# Side-chain variants of a nanobody against a Bifidobacterium sterol carrier family protein

The binder covers a surface of strands and a proline-containing turn, flanked by the N-terminus and arginine-bearing helices, on a sterol carrier family protein from an unclassified Bifidobacterium. All structures and outcomes described here are computed, and none has been measured.

Target sequence: MAAIREQDISKGMAALDQWRKATEAHRGEPLEARLTFSPSGMPRNTWAMAVRYSLYLLENKAPGPGVEVRVAPWGAVKILDGPASDPHNLTPPDVIELEPDVWLRLACGLTKWSEEKDAGRISAIIGERDDLSALLPLD

Starting nanobody (VHH) sequence: EVQLVESGGGLVQPGRSLTLSCAASGFTVRTYFMGWYRQAPGKQRELVAAISLLITYYADSVKGRFTISRDNAKNSIYLQMNSLRPEDTALYYCAAAEGFIDEPDYWGQGTQVTVSS

Numbering is sequential along each chain and follows no antibody scheme. Each variant is built on, and compared with, the best design so far, called the current lead.

## CDR3 and CDR1 at the target's N-terminus and Pro73 turn

Alanine in place of Phe100, in CDR3, is a probable impairment to predicted binding. The phenylalanine rests against target Met1, Ala3, Ile4 and Arg52, a spread that a methyl group is unlikely to cover. This remains an inference because the variant cannot be placed reliably on the target. The starting design stays the lead.

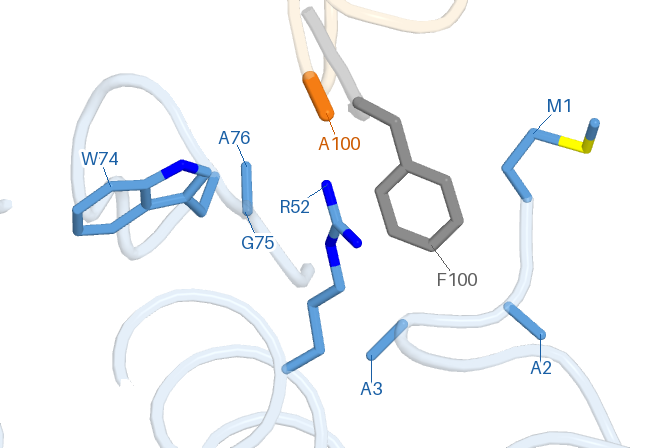
Alanine (orange) in place of Phe100 (gray), with target residues in blue, including Met1, Ala3, Arg52 and Trp74. Throughout, dashed lines are the polar contacts of just the one model drawn; the discussion ignores those that don't recur across predictions.

Glutamate in place of Phe33 in CDR1, together with tryptophan in place of Asp102 in CDR3, is expected to leave binding about as it is. Phe33 lies across target Arg70, Ala72, Gly75 and Ala76, whereas glutamate only grazes that region. Trp102 gives up a salt bridge to target Arg52, but hydrogen-bonds to the Pro73 backbone and leans on Trp74. In CDR2, packing against target Glu97 and Leu98 shifts from Ile55 to Leu54. Gains may offset losses, and neither swap is kept.

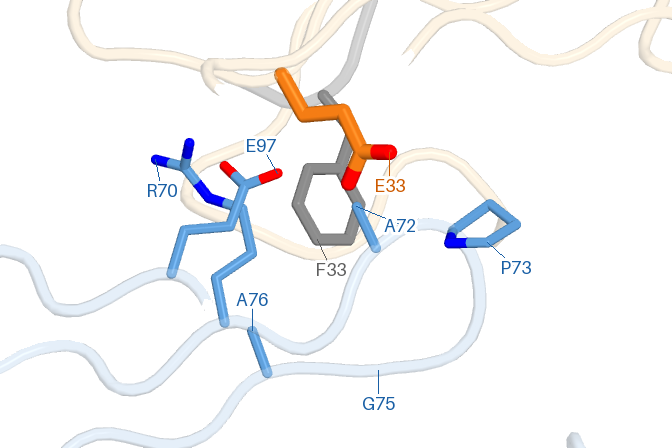
Glutamate in place of Phe33, beside target Arg70, Ala72, Pro73, Gly75 and Ala76.

The variant with lysine in place of Gly99, modelled in complex with the target, is seemingly a stronger binder. This CDR3 glycine only skirts target Trp74, Gly75 and Ala76. Lysine reaches target Met1, lying against it and hydrogen-bonding to its backbone, so the gain plausibly comes from a long side chain engaging the N-terminus. The variant becomes the current lead.

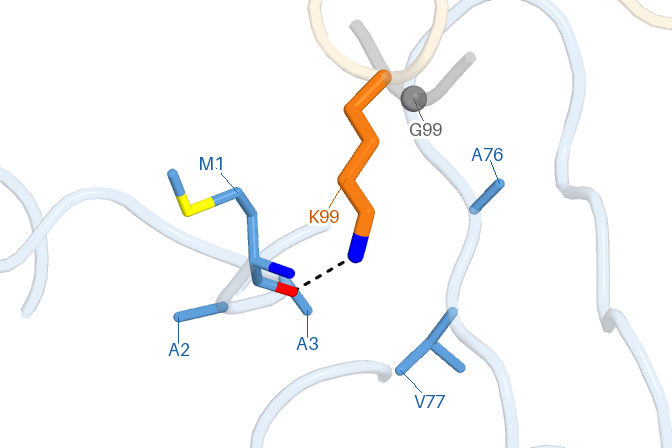
Lysine in place of Gly99, near target Met1, Ala2, Ala3 and Ala76.

If asparagine in place of Thr31 and aspartate in place of Phe100 are introduced together, binding is predicted to improve. In CDR1, Thr31 has a backbone hydrogen bond to target Arg70 and rests on Pro87, while asparagine hardly meets either. Asp100 exchanges packing against target Ala3, Arg5 and Arg52 for a salt bridge to Arg52 and contact with Trp74.

Nearby, binder Lys99 loses its bond to Met1, but the CDR3 backbone gains hydrogen bonds to target Gly75 and Pro73, and binder Asp102 pairs with target Arg44. A better-seated CDR3 may explain the result, although neither swap can be credited alone. Both are carried forward.

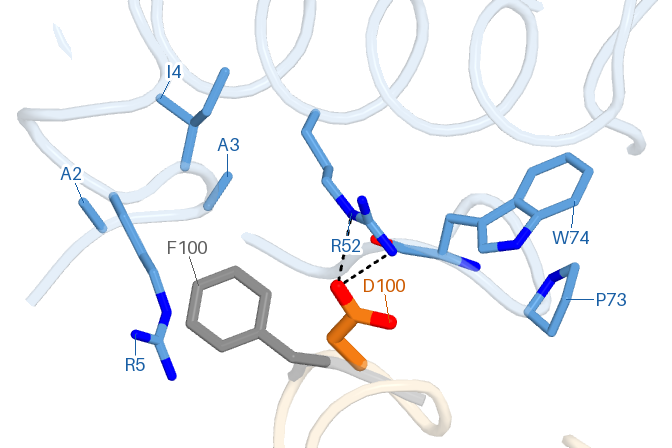
Aspartate in place of Phe100, among target Ala3, Arg5, Arg52, Pro73 and Trp74.

## CDR1 at the Pro73 turn and Pro87

For aspartate in place of Phe33, the conclusion is that predicted binding deteriorates sharply. In the current lead the ring covers target Ala72, Pro73, Gly75 and Ala76, a largely nonpolar patch where a short carboxylate would probably be costly to bury. No dependable bound structure emerges, and the swap is dropped. The earlier tolerance of glutamate here may reflect its greater reach or the accompanying Trp102.

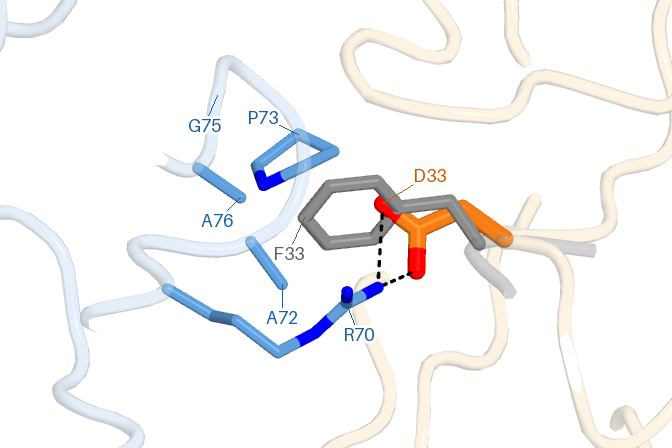
Aspartate in place of Phe33, with target Arg70, Ala72, Pro73, Gly75 and Ala76.

With leucine in place of Phe27, the binder is predicted to track the current lead closely. The phenylalanine only brushes target Pro87 and His88, and leucine keeps a marginal contact with His88. Binder Glu98 gains contact with target Pro87, to no evident benefit. Position 27 appears peripheral, and phenylalanine is retained.

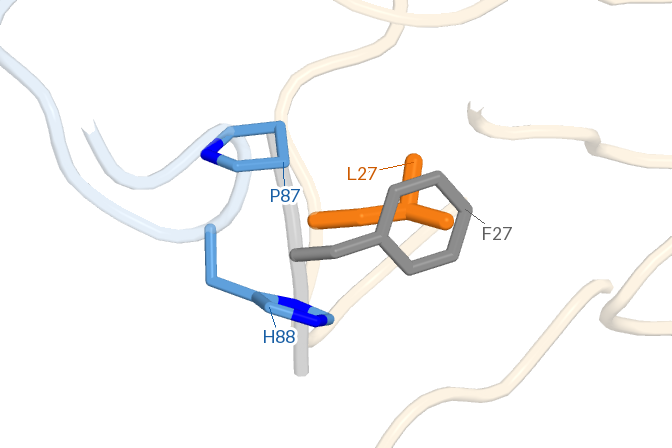
Leucine in place of Phe27, near target Pro87 and His88.

## CDR2 along the Glu97 strand and CDR3 around Trp74

Histidine in place of Ile55, combined with tryptophan in place of Ile101, is a probable severe impairment to modelled binding. Ile55, in CDR2, nestles among target Ala72, Glu97, Leu98, Glu99 and Ser123 and has a backbone hydrogen bond to Glu97. Ile101, in CDR3, rests on target Pro73 and bonds to its backbone. Either new ring could fit poorly, but the variant has no trustworthy placement and does not separate their effects. Neither swap is kept.

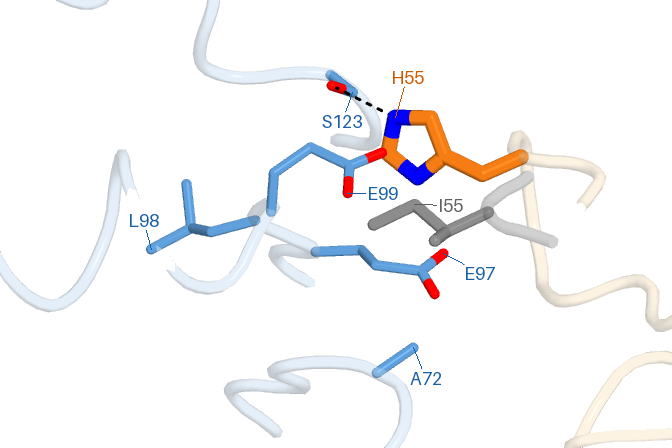
Histidine in place of Ile55, among target Ala72, Glu97, Leu98, Glu99 and Ser123.

Serine in place of Asp100 is expected to improve binding. Serine stays against target Trp74 and adds a hydrogen bond to its backbone. Binder positions 100 and 102 lose their salt bridges to target Arg52, which pairs with binder Glu103 instead, although that glutamate also comes close to the like-charged target Asp8. Binder Tyr57 regains contact with Trp74. A small, neutral hydrogen-bonding group may suit this spot better than another charge in an already acidic loop. The variant becomes the current lead.

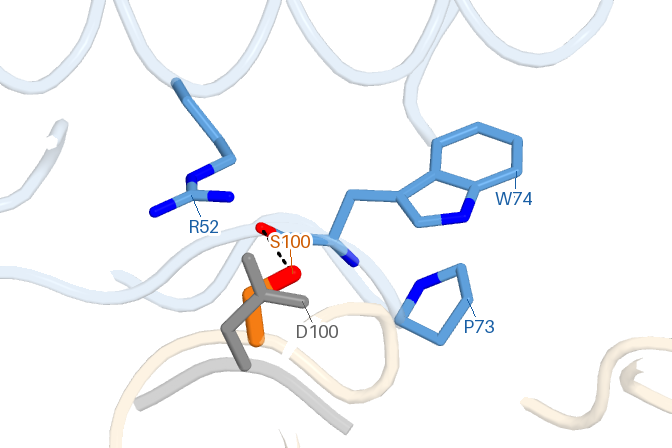
Serine in place of Asp100, beside target Arg52, Pro73 and Trp74.

Modelled on the target, the variant with arginine in place of Leu53 appears to be a weaker binder. The backbone hydrogen bond from this CDR2 position to target Glu97 persists, and arginine adds contact with target Ile126. The contacts therefore do not explain the decline. Leucine stays.

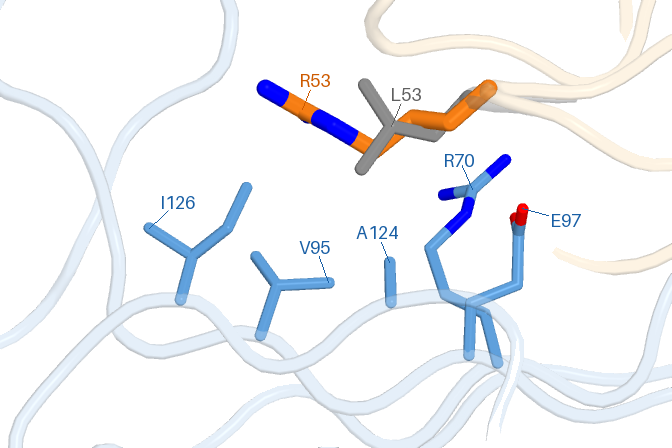
Arginine in place of Leu53, near target Arg70, Val95, Glu97, Ala124 and Ile126.

If leucine is introduced in place of Ile101, binding is predicted to weaken. Both isomers lie against target Pro73 and make the same backbone hydrogen bond, and binder Asp102 even recovers its salt bridge to target Arg52. These contacts offer no explanation, though isoleucine's branching near the backbone may help hold the loop in shape. The lead is unchanged.

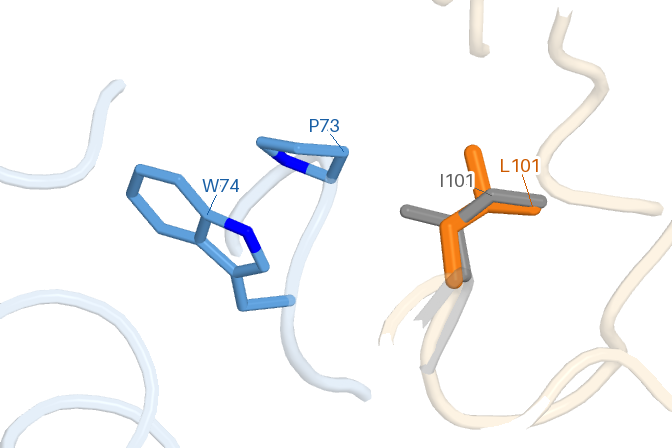
Leucine in place of Ile101, next to target Pro73 and Trp74.

For valine in place of Ile55, the upshot is that computed binding deteriorates. Valine preserves the backbone hydrogen bond to target Glu97 and still touches Ala72, Glu97 and Glu99, but it no longer reaches Leu98 or Ser123. Being one carbon smaller, it probably underfills the site. Isoleucine is retained.

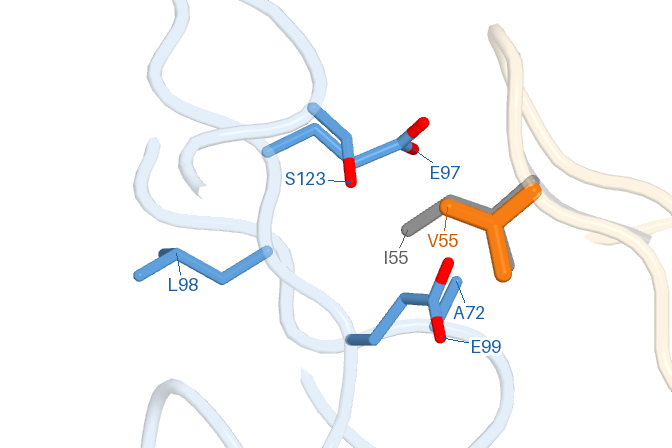
Valine in place of Ile55, with target Ala72, Glu97, Leu98, Glu99 and Ser123.

As long as it carries tyrosine in place of Ser100, the binder is predicted to fall far short of the current lead. Tyrosine leaves target Trp74, hydrogen-bonds to the backbone of Ala2, Ala3 and Ile4, and presses against Ala3 and Arg52. Binder Lys99 loses a backbone bond with target Ala76, and Arg52 switches from binder Glu103 to Asp102. The ring seems to gain its own contacts at the expense of the loop arrangement that serine allows. The swap is dropped.

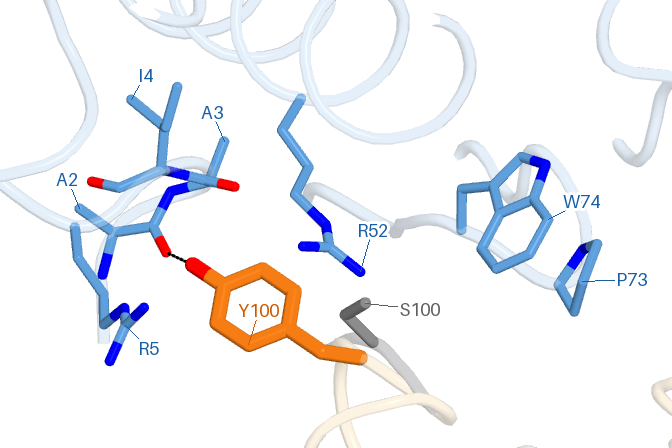
Tyrosine in place of Ser100, among target Ala2, Ala3, Ile4, Arg52 and Trp74.

Tyrosine in place of Ile101 is a probable large setback for predicted binding. Isoleucine sits on target Pro73 with their backbones hydrogen-bonded, whereas the variant's position is too uncertain to assign contacts. Taken with the leucine result, this suggests that the site depends on side-chain shape and accepts a bulky ring poorly. Isoleucine stays.

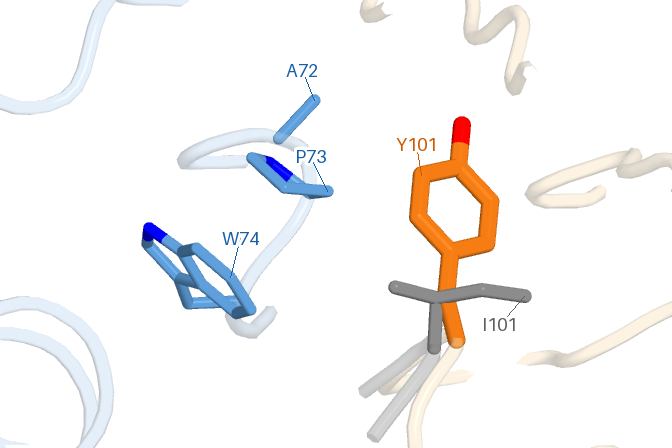
Tyrosine in place of Ile101, near target Ala72, Pro73 and Trp74.

## The CDR2 face and the flanks of CDR3

Arginine in place of Ala50, together with aspartate in place of Glu103, is expected to weaken binding greatly. Ala50, in CDR2, abuts target Pro73, while Glu103, in CDR3, forms salt bridges with target Arg5 and Arg52. Arginine may crowd the proline, and aspartate may be too short to reach its partners. With no credible bound structure and neither swap examined alone, the cause is unresolved. Both are discarded.

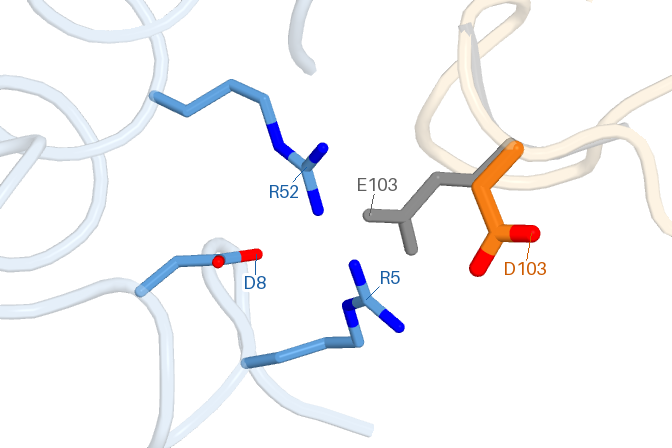
Aspartate in place of Glu103, with the variant overlaid on the earlier design's pose, near target Arg5, Asp8 and Arg52.

The variant with only histidine in place of Ile55 is, as modelled, seemingly a much weaker binder. Histidine still meets target Ala72, Glu97, Leu98 and Glu99 but loses Ser123, and a different hydrogen bond to Glu97 replaces the backbone one. A flat, polar ring presumably matches this site less well than a branched aliphatic chain. This swap could account for the earlier loss alongside Trp101, whose own effect remains unknown. The lead is unchanged.

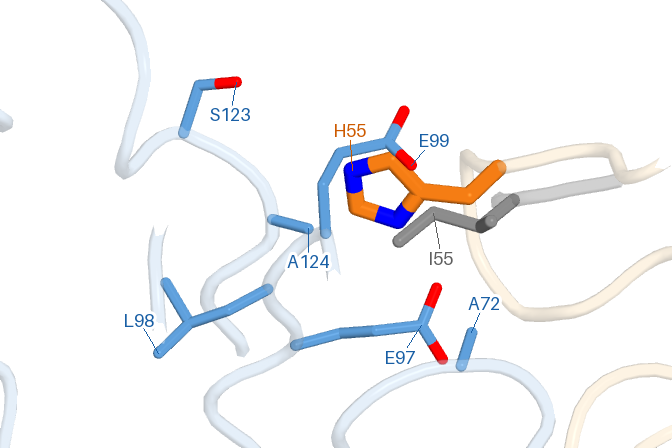
Histidine in place of Ile55, beside target Ala72, Glu97, Leu98, Glu99, Ser123 and Ala124.

If methionine is introduced in place of Glu98, in CDR3, predicted binding stays about the same. The glutamate makes only glancing contact with target Ala76, and methionine is similarly loose against target Glu68, Ala76 and Pro87. Neither side chain appears to contribute much, and the swap is not adopted.

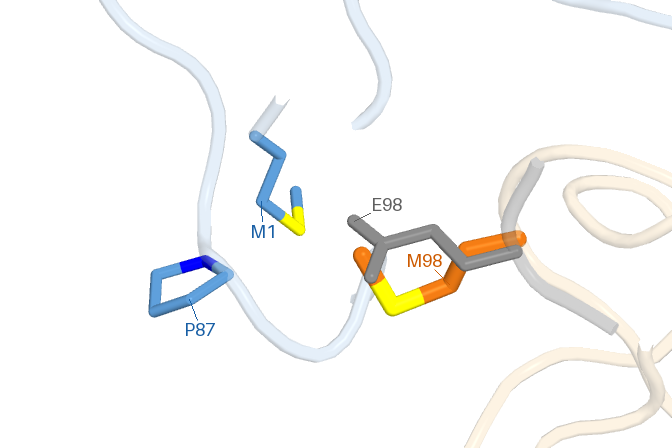
Methionine in place of Glu98, with target Met1 and Pro87.

## The interface as a whole

The best design of the series has asparagine in place of Thr31, lysine in place of Gly99 and serine in place of Phe100. It is predicted to bind far better than the starting design, and its interface is modelled with moderate confidence.

Its sequence is: EVQLVESGGGLVQPGRSLTLSCAASGFTVRNYFMGWYRQAPGKQRELVAAISLLITYYADSVKGRFTISRDNAKNSIYLQMNSLRPEDTALYYCAAAEKSIDEPDYWGQGTQVTVSS

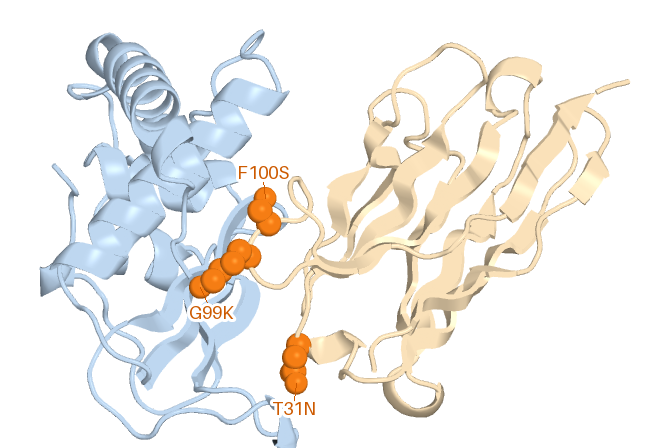
The whole final complex, with the target in pale blue, the binder in pale orange and the side chains that differ from the start as orange spheres.

The predictions favor a binder that surrounds the target's Pro73 turn with closely fitting, largely nonpolar side chains, here Phe33, Ala50, Tyr57 and Ile101. In CDR2, Ser52 and the backbone of residues 53 to 55 hydrogen-bond to target Glu97. Isoleucine is preferred at both binder positions 55 and 101, where even a close aliphatic relative fares worse.

In CDR3, they favor a long side chain at 99 that reaches target Met1 and a small polar one at 100 that bonds to the Trp74 backbone. Binder Asp102 and Glu103 complement target Arg44, Arg5 and Arg52, although neither acid is varied alone. The contribution of binder Asn31 is likewise not isolated, and positions 27 and 98 appear indifferent to the swaps examined.

The predictions disfavor aspartate at binder position 33, arginine at 53, valine or histidine at 55, alanine or tyrosine at 100, leucine or tyrosine at 101, and Arg50 combined with Asp103. Added contacts do not by themselves mean better predicted binding on this surface, where the fit of each side chain and the seating of the surrounding loop appear to matter more.